# A nanobody against a flavodoxin domain-containing protein

The starting design is a nanobody that sits against a flavodoxin domain-containing protein from a Bacillota bacterium, mainly through its CDR3 loop.

Target sequence: MKTLVIFESKYGSTEKYATDIAKRVDGDLCPFKKVKWKNIHDYDIIVFGSYIRGGKIQKIDDFLQHWEEMKDKAVLLFATGMGMANKESRENLIQTNVLGDYHLRFYQFRGSFDFSKLNFMDRLMFAQSLKFMEAHPELAGGNPQDISWVKDNPIEVYDNEKVDRVVNVIQEIKLGEASK

Starting binder: EVQLQASGGGFVQPGGSLRLSCAASGYTFSGFAMGWFRQAPGKEREFVSAIKNDDGGSTYYADSVKGRFTISRDNSKNTVYLQMNSLRAEDTATYYCAPIPGSLSQLFDFGFLYWGQGTQVTVSS

The two are predicted to dock like this:
């Protein structure tokens, strides 16, 4: 069985996860913008990894436009974000992104954050958000000092256990062991 | 992609009224507080008003606009509004809307500066 790992990444976390999964399952790795959809029939297992912005999984609607070409395949989706990966957030993501209409497996991964790697506009957005939160603590959910600390102190996160779970599911599908 | 489109600006006499609208897309609008901000030439962008996404929609106003401006939202239309009454020359600015992160995770997953093109409000005697 052949695996294609597709990714959409802005700052590298999603690409790192996708690269690791592709290596461990001996799959092909492809950025979303370079996918040749006419070749999708060559694969039995499709993995799509993307990042969350404002509750929306980036490129998800564009990906799901191709569902008819993938509906007979095993489809795994992972979304990378900084939020809590719990039952409530998972159900909110499924609803907002309309995932419930599709026979796919969905996983949430945590991303890393490094202010120094943001592009200019995103740095400006973050700095102005912090300035606003300092001036209006009643509207912020956290301590502005802790948020200011993150500016100088990168958060490095990699969900090894969740990557292992995804890899194991893919290997079980290859062996015919995955749940029907 | 996150998009925020502010509109409804214009030229108005002092004491007049305008209603601004901001249509939002590309994120979960009902999950965020929304704010209005303004920037006059040569000045820093400043806070005008905010409305939370909770039931009852708690509202906040800068002191300079209290009693004159009213913020509201319609989650079914993904739209936030600013009713501006008793306008003054010092209200002249480009007005922008933005989602306001209410938590650390919202800040990290979503920057608050998808301002889009603002809408110009000019109050002239």
């Amino acid at each position: 069985m052949k695996t294609l790992v597709i990714f959409e990444s802005k700052y590298g976390s999603t690409e790192k996860y996708a690269t690791d999964i592709a290596k461990r399952v001996d799959g092909d790795l492809c950025p979303f913008k370079k996918v040749k959809w006419k070749n999708i029939h060559d694969y039995d297992i499709i993995v799509f990894g993307s990042y969350i912005r404002g509750g929306k999984i980036q490129k998800i609607d564009d990906f799901l436009q191709h569902w008819e070409e993938m509906k007979d395949k095993a489809v795994l989706l992972f979304a990378t974000g900084m939020g809590m990966a719990n039952k409530e957030s998972r159900e909110n993501l499924i609803q907002t992104n309309v995932l419930g209409d599709y026979h796919l497996r969905f996983y949430q991964f945590r991303g890393s954050f490094d202010f120094s790697k943001l592009n200019f506009m995103d740095r400006l957005m973050f700095a102005q958000s912090l300035k606003f939160m300092e001036a209006h603590p009643e509207l912020a959910g956290g301590n502005p000092q802790d948020i200011s600390w993150v500016k100088d102190n990168p958060i490095e996160v990699y969900d090894n256990e969740k990557v292992d779970r995804v890899v194991n599911v893919i290997q079980e599908i290859k062996l015919g062991e995955a749940s029907k | 992609e996150v998009q925020l489109q502010a509109s409804g600006g214009g030229f108005v006499q002092p004491g007049g009224s305008l209603r601004l609208s901001c249509a939002a897309s590309g994120y979960t609008f009902s999950g965020f507080a929304m704010g209005w901000f303004r920037q006059a030439p040569g000045k820093e962008r400043e806070f005008v008003s905010a409305i939370k996404n909770d039931d009852g929609g708690s509202t906040y106003y800068a002191d300079s606009v209290k009693g004159r401006f009213t913020i509201s939202r319609d989650n079914s239309k993904n739209t936030v509004y600013l009713q501006m009454n008793s306008l003054r020359a010092e209200d002249t600015a480009t007005y922008y809307c933005a989602p306001i992160p209410g938590s650390l995770s919202q800040l990290f997953d979503f920057g608050f500066l998808y301002w889009g093109q603002g809408t110009q409000v000019t109050v002239s005697s």

Numbering is sequential along each chain, not by an antibody scheme. All structures and binding effects are predictions, so experiments might show something different.

In CDR3, binder Leu107 and Phe108 meet a hydrophobic patch that includes target Met82, Phe113, Phe126 and Met133, while binder Phe112, Leu113 and Tyr114 follow the target helix from Met125 to Phe132. CDR1 rests on target Gly54, with a backbone hydrogen bond from binder Thr28. CDR2 and the framework cover target Phe132, His136, Glu138 and Leu139. Each round mutates the working design, the best so far.

## Round 1: Asp109→Tyr and Phe112→Leu

What Asp109→Tyr and Phe112→Leu do, basically, is reduce predicted binding. Binder Asp109 hydrogen-bonds to the backbone of target Met82, and binder Phe112 lies against target Ser129 and Phe132. The mutant cannot be placed reliably, so it is only a guess that tyrosine fits poorly where a short carboxylate sits.

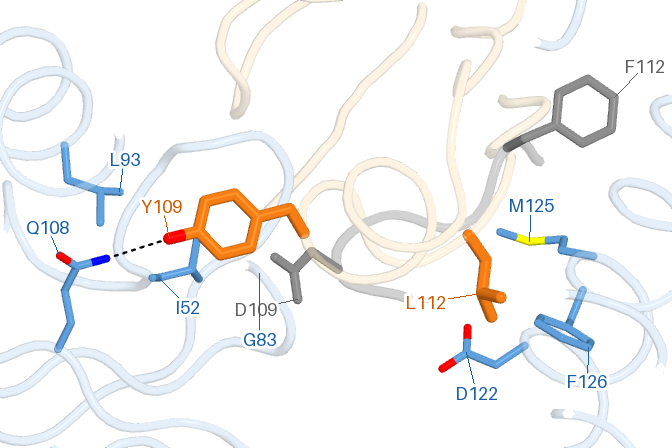
Asp109→Tyr and Phe112→Leu, old side chains gray and new ones orange, with target Ile52, Gly83, Met125 and Phe126 in blue. Dashes in these pictures mark polar contacts in a single prediction; a bond that most other predictions lack is treated as absent in the text.

## Round 2: Pro101→Lys and Phe110→Ser

As long as Pro101→Lys and Phe110→Ser are included, the binder is expected to underperform the working design. Binder Pro101 grazes target Met133, Leu139 and Ala140, and binder Phe110 covers target Arg53 and Gly54. The new contacts are uncertain; a charge among nonpolar neighbours or the missing ring could be responsible.

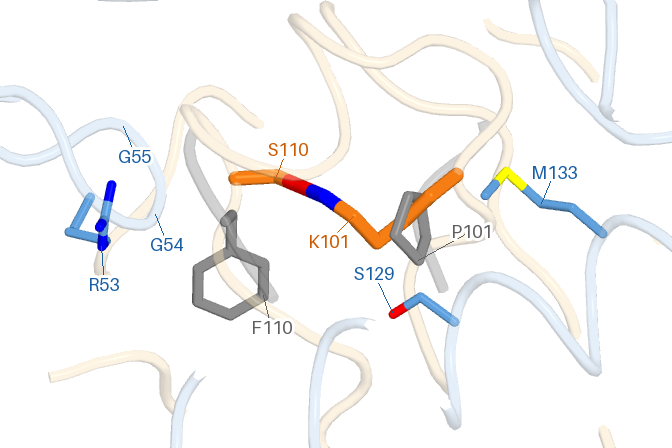
Pro101→Lys and Phe110→Ser with target Arg53, Gly54 and Met133.

## Round 3: Pro101→Met and Tyr114→Glu

As for Pro101→Met and Tyr114→Glu, the binder ends up with weaker predicted binding. Binder Tyr114 hydrogen-bonds to target Arg53 and leans on target Met125. Glutamate might pair with arginine but lacks the ring, while methionine removes proline's backbone restraint. No dependable structure tests either idea.

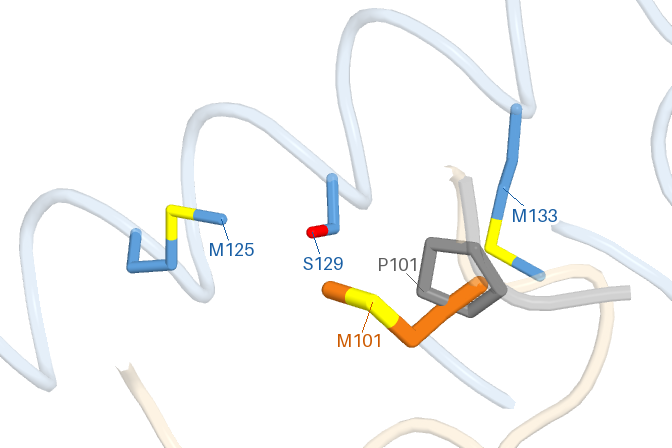
Pro101→Met with target Met125, Ser129 and Met133.

## Round 4: Gly26→Glu and Gly102→Tyr

Gly26→Glu and Gly102→Tyr likely make a looser binder, the modelling suggests. Binder Gly26 skims target Arg53 and Lys56, and binder Gly102 shares a backbone hydrogen bond with target Gly141. Tyrosine may crowd that close approach, though the mutant's placement is unresolved.

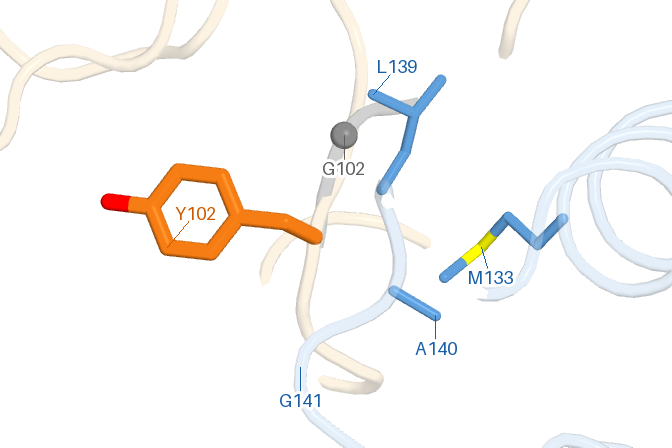
Gly102→Tyr with target Met133, Leu139, Ala140 and Gly141.

## Round 5: Tyr27→Trp and Ser103→His

The net effect of Tyr27→Trp and Ser103→His is lower computed binding. Binder Tyr27 rests on target Gly54, and binder Ser103 brushes target Met133 and Gly141. Both replacements add bulk, but without a trustworthy complex the contacts cannot explain the loss.

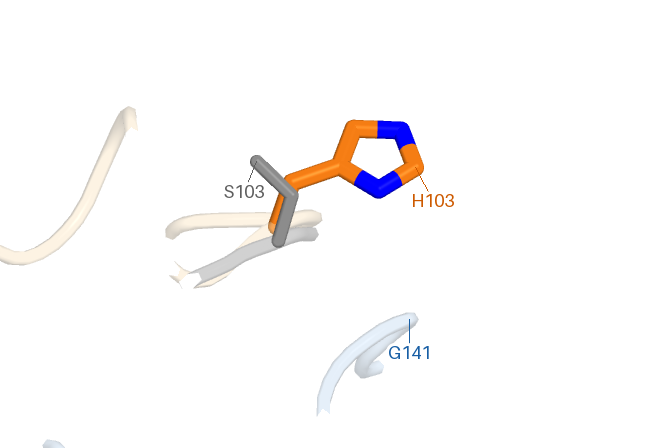
Ser103→His with target Gly141.

## Round 6: Pro101→Thr and Ser103→Gly

With Pro101→Thr and Ser103→Gly included, the binder is predicted to trail the working design, which remains the starting sequence. Both original residues touch the target only lightly, around its Met133, and the new arrangement is unclear. Losing a proline while gaining a glycine may leave CDR3 too flexible.

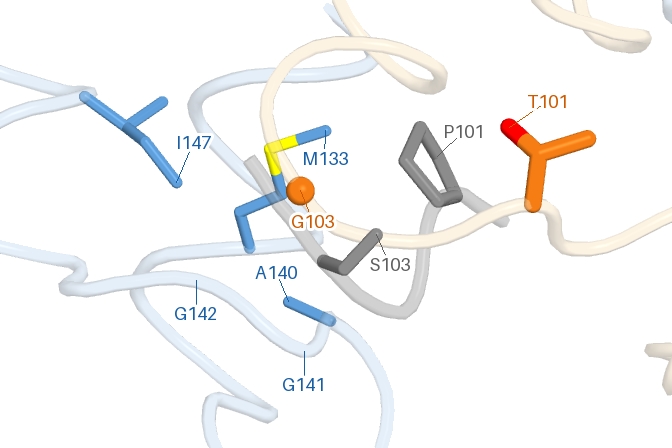
Pro101→Thr and Ser103→Gly with target Met133, Ala140 and Gly141.

## Round 7: Gly102→Ser and Phe108→Leu

As for Gly102→Ser and Phe108→Leu, the binder ends up binding better in the prediction, and both are carried forward. Binder Leu108 keeps the ring's contacts with target Met82, Phe113 and Phe126 but gives up Val150 and Ile155. Binder Ser102 only brushes target Gly141, without glycine's hydrogen bond, and binder Glu44 loses its salt bridge to target Lys131. These losses do not explain the gain.

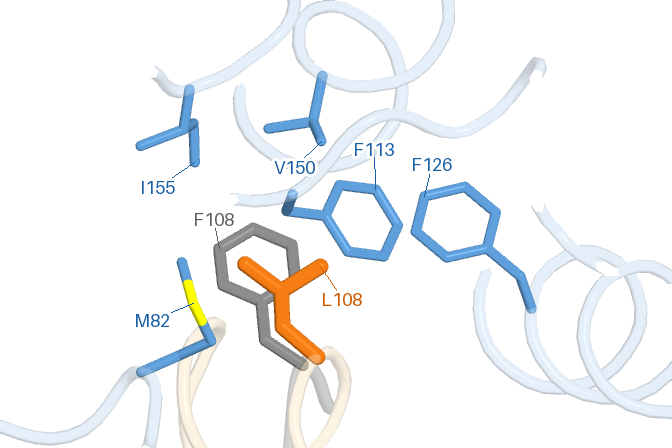
Phe108→Leu with target Met82, Phe113, Phe126, Val150 and Ile155.

## Round 8: Leu108→Phe and Phe112→Gly

Leu108→Phe and Phe112→Gly are predicted to make a looser binder than the working design. The restored ring reaches target Val150 and Ile155 again, but binder Gly112 loses the backbone hydrogen bond to target Ser129 and hardly meets the helix. Added flexibility may hurt, although the reversal at 108 could also contribute.

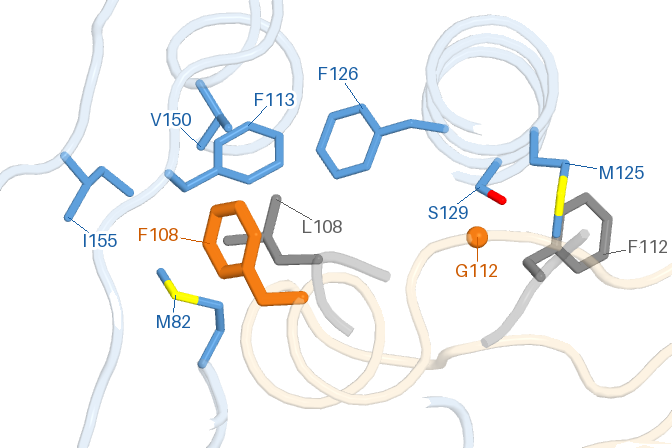
Leu108→Phe and Phe112→Gly with target Met82, Phe113, Phe126 and Ser129.

## Round 9: Gly26→Lys and Leu108→Tyr

What Gly26→Lys and Leu108→Tyr do is weaken modelled binding. No reliable placement emerges. Lysine could be repelled by nearby target Arg53 and Lys56, and tyrosine could push a hydroxyl among leucine's nonpolar partners, target Met82, Phe113 and Phe126.

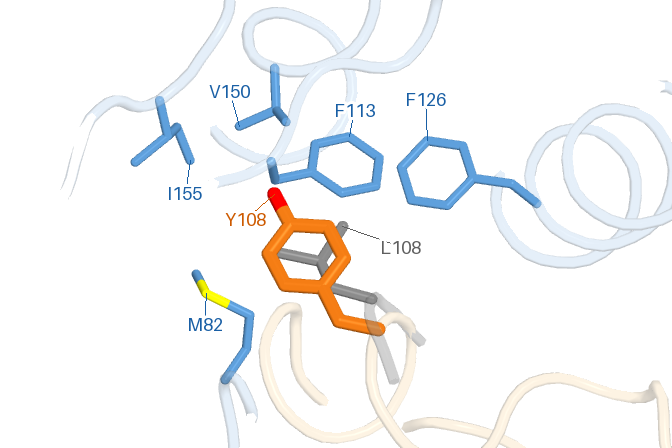
Leu108→Tyr with target Met82, Phe113 and Phe126.

## Round 10: Gly26→Asp and Leu113→Met

As long as Gly26→Asp and Leu113→Met are included, the binder is expected to outbind the working design, so both are kept. Where binder Leu113 only skims target Met125 and Gln128, methionine lies against target Ser129 and Phe132, with a backbone hydrogen bond to the serine. Binder Asp26 just grazes target Lys56.

Elsewhere, binder Pro101 settles on target Met133 and binder Leu108 reaches target Val150, while binder Phe47 leaves target His136. An unbranched methionine may follow the helix better, but neither mutation is tested alone.

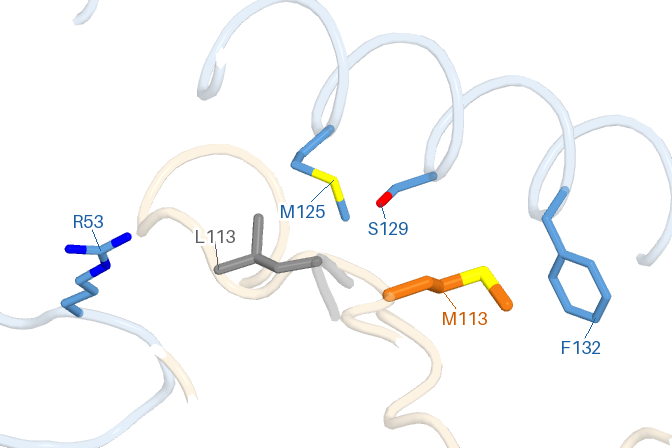
Leu113→Met with target Met125, Ser129 and Phe132.

## Round 11: Phe32→Lys and Tyr114→Met

As for Phe32→Lys and Tyr114→Met, predicted binding ends up far worse. Binder Phe32 rests on target Gly54 and binder Tyr114 on target Met125, whereas neither replacement holds a steady contact. Rigid rings may cover these surfaces better than flexible chains do.

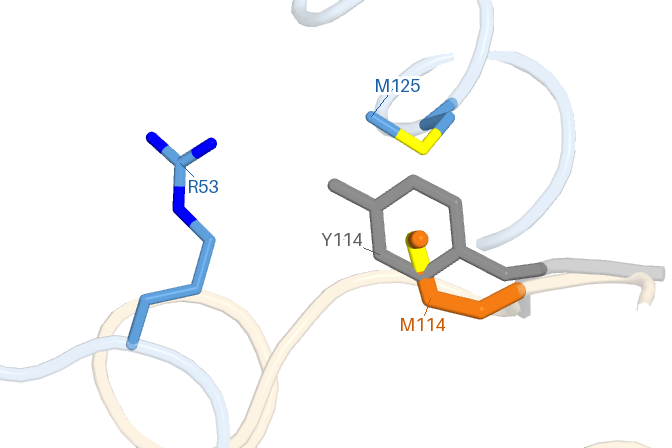
Tyr114→Met with target Arg53 and Met125.

## Round 12: Tyr27→Thr and Leu107→Tyr

Tyr27→Thr and Leu107→Tyr make a much looser binder in the model. Binder Thr27 gives up target Gly54 and scarcely reaches target Thr96. Binder Tyr107 keeps target Met133 but trades Phe126 for Ser129 and Ile147. Binder Thr28 also leaves target Gly55 and Thr96, suggesting that both loops are disturbed.

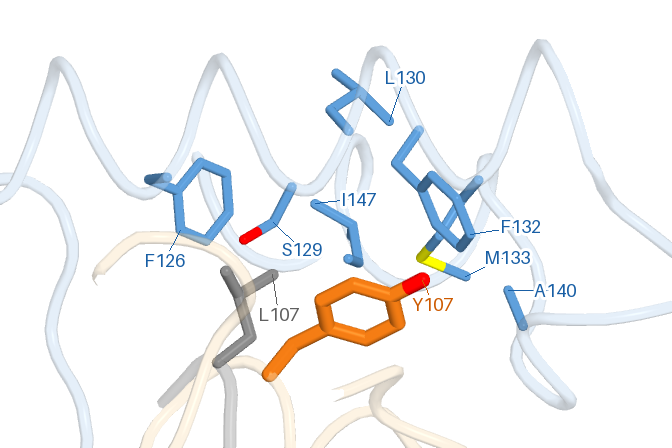
Leu107→Tyr with target Phe126, Ser129, Met133 and Ile147.

## Round 13: Phe112→Gly and Met113→Phe

What Phe112→Gly and Met113→Phe do is cut predicted binding sharply. Binder Phe112 now lies against target Asp122, Met125 and Phe126, and glycine leaves only faint contact with that helix. The new ring at binder position 113 keeps methionine's contacts. Glycine, also present in round 8, is therefore the likelier cause, though it is never isolated.

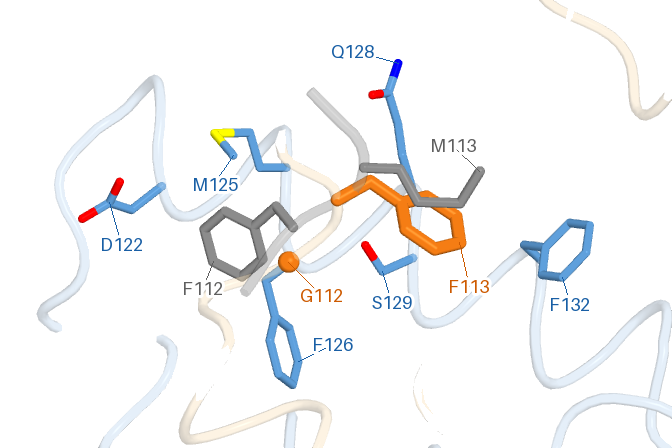
Phe112→Gly and Met113→Phe with target Asp122, Met125, Phe126, Ser129 and Phe132.

## Round 14: Thr28→Ala and Leu108→Asn

With Thr28→Ala and Leu108→Asn included, the binder is expected to fall far behind the working design. Binder Thr28 contacts target Gly55 and Thr96, and binder Leu108 sits among target Met82, Phe113 and Val150. The mutant's position is uncertain, but alanine offers less surface, and burying a polar amide is plausibly costly.

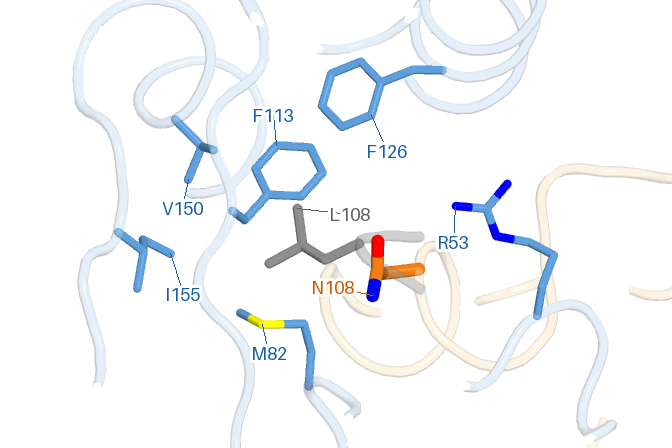
Leu108→Asn with target Met82, Phe113 and Val150.

## Round 15: Tyr27→Glu and Pro101→Tyr

As for Tyr27→Glu and Pro101→Tyr, the binder ends up with much weaker computed binding. Binder Tyr27 meets target Gly54 and binder Pro101 meets target Met133; their replacements cannot be located with confidence. Every pair that replaces this proline fares worse, hinting that it shapes the loop.

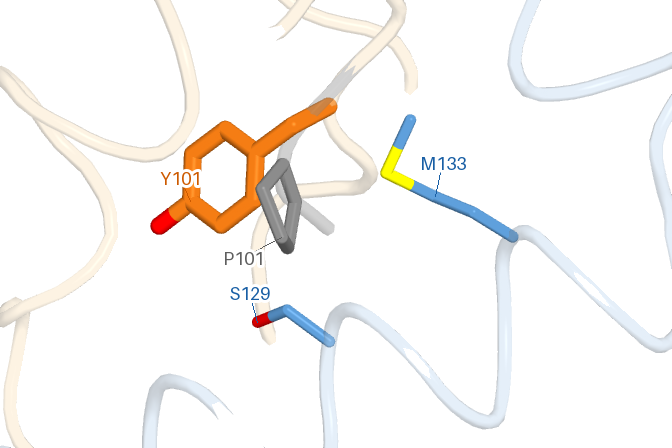
Pro101→Tyr with target Ser129 and Met133.

## Round 16: Tyr27→Leu and Thr28→Asp

Tyr27→Leu and Thr28→Asp are predicted to make a far tighter binder, and both are kept. Binder Leu27 still rests on target Gly54, so that contact needs no ring. Binder Asp28 retains the backbone hydrogen bond with target Gly54 and the contacts with Gly55 and Thr96, and adds a hydrogen bond to Thr96. A carboxylate is a good acceptor, which may help, but the gain belongs to the pair.

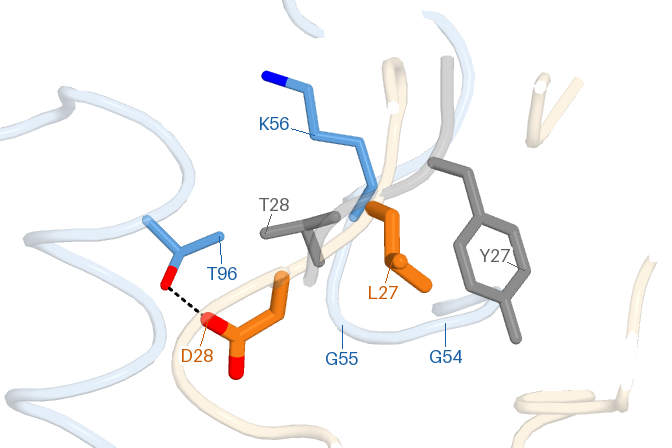
Tyr27→Leu and Thr28→Asp with target Gly54, Gly55, Lys56 and Thr96.

## The resulting design

The best design carries Gly26→Asp, Tyr27→Leu, Thr28→Asp, Gly102→Ser, Phe108→Leu and Leu113→Met. It is predicted to bind far better than the start, with a confidently modelled interface.

Final binder: EVQLQASGGGFVQPGGSLRLSCAASDLDFSGFAMGWFRQAPGKEREFVSAIKNDDGGSTYYADSVKGRFTISRDNSKNTVYLQMNSLRAEDTATYYCAPIPSSLSQLLDFGFMYWGQGTQVTVSS

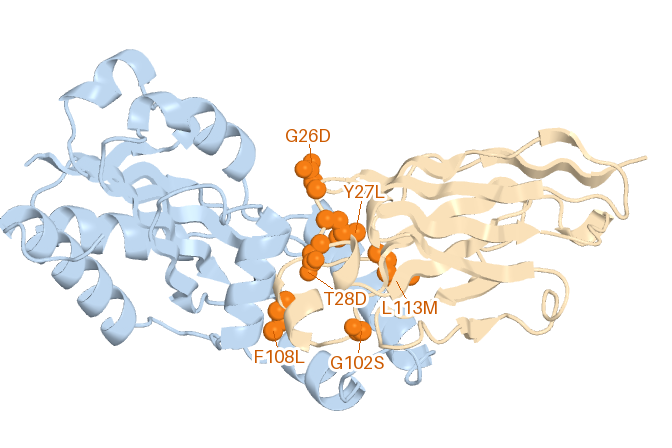
The final complex, target pale blue and binder pale orange, with side chains that differ from the start as orange spheres.

## What this target wants from a binder

The predictions favor a largely hydrophobic CDR3. Leucines at binder 107 and 108 occupy the patch of target Met82, Phe113, Phe126, Met133 and Val150, while binder Phe112, Met113 and Tyr114 line the helix. Binder Asp109 hydrogen-bonds to the target backbone at Gly54 and Met82. Proline at binder 101 and a small residue at 102 are also favored; in the final model, Ser102 makes the backbone hydrogen bond to target Gly141.

In CDR1, they favor binder Leu27 and Phe32 against target Gly54, with binder Asp28 bonding to target Thr96. Binder Asp26 is less certain, since it ends up near the like charge of target Asp61.

They disfavor glycine at binder 112, tyrosine at 107, asparagine or tyrosine at 108, and removing the rings at 32 and 114. Because every mutation comes paired, each single-position preference remains an inference.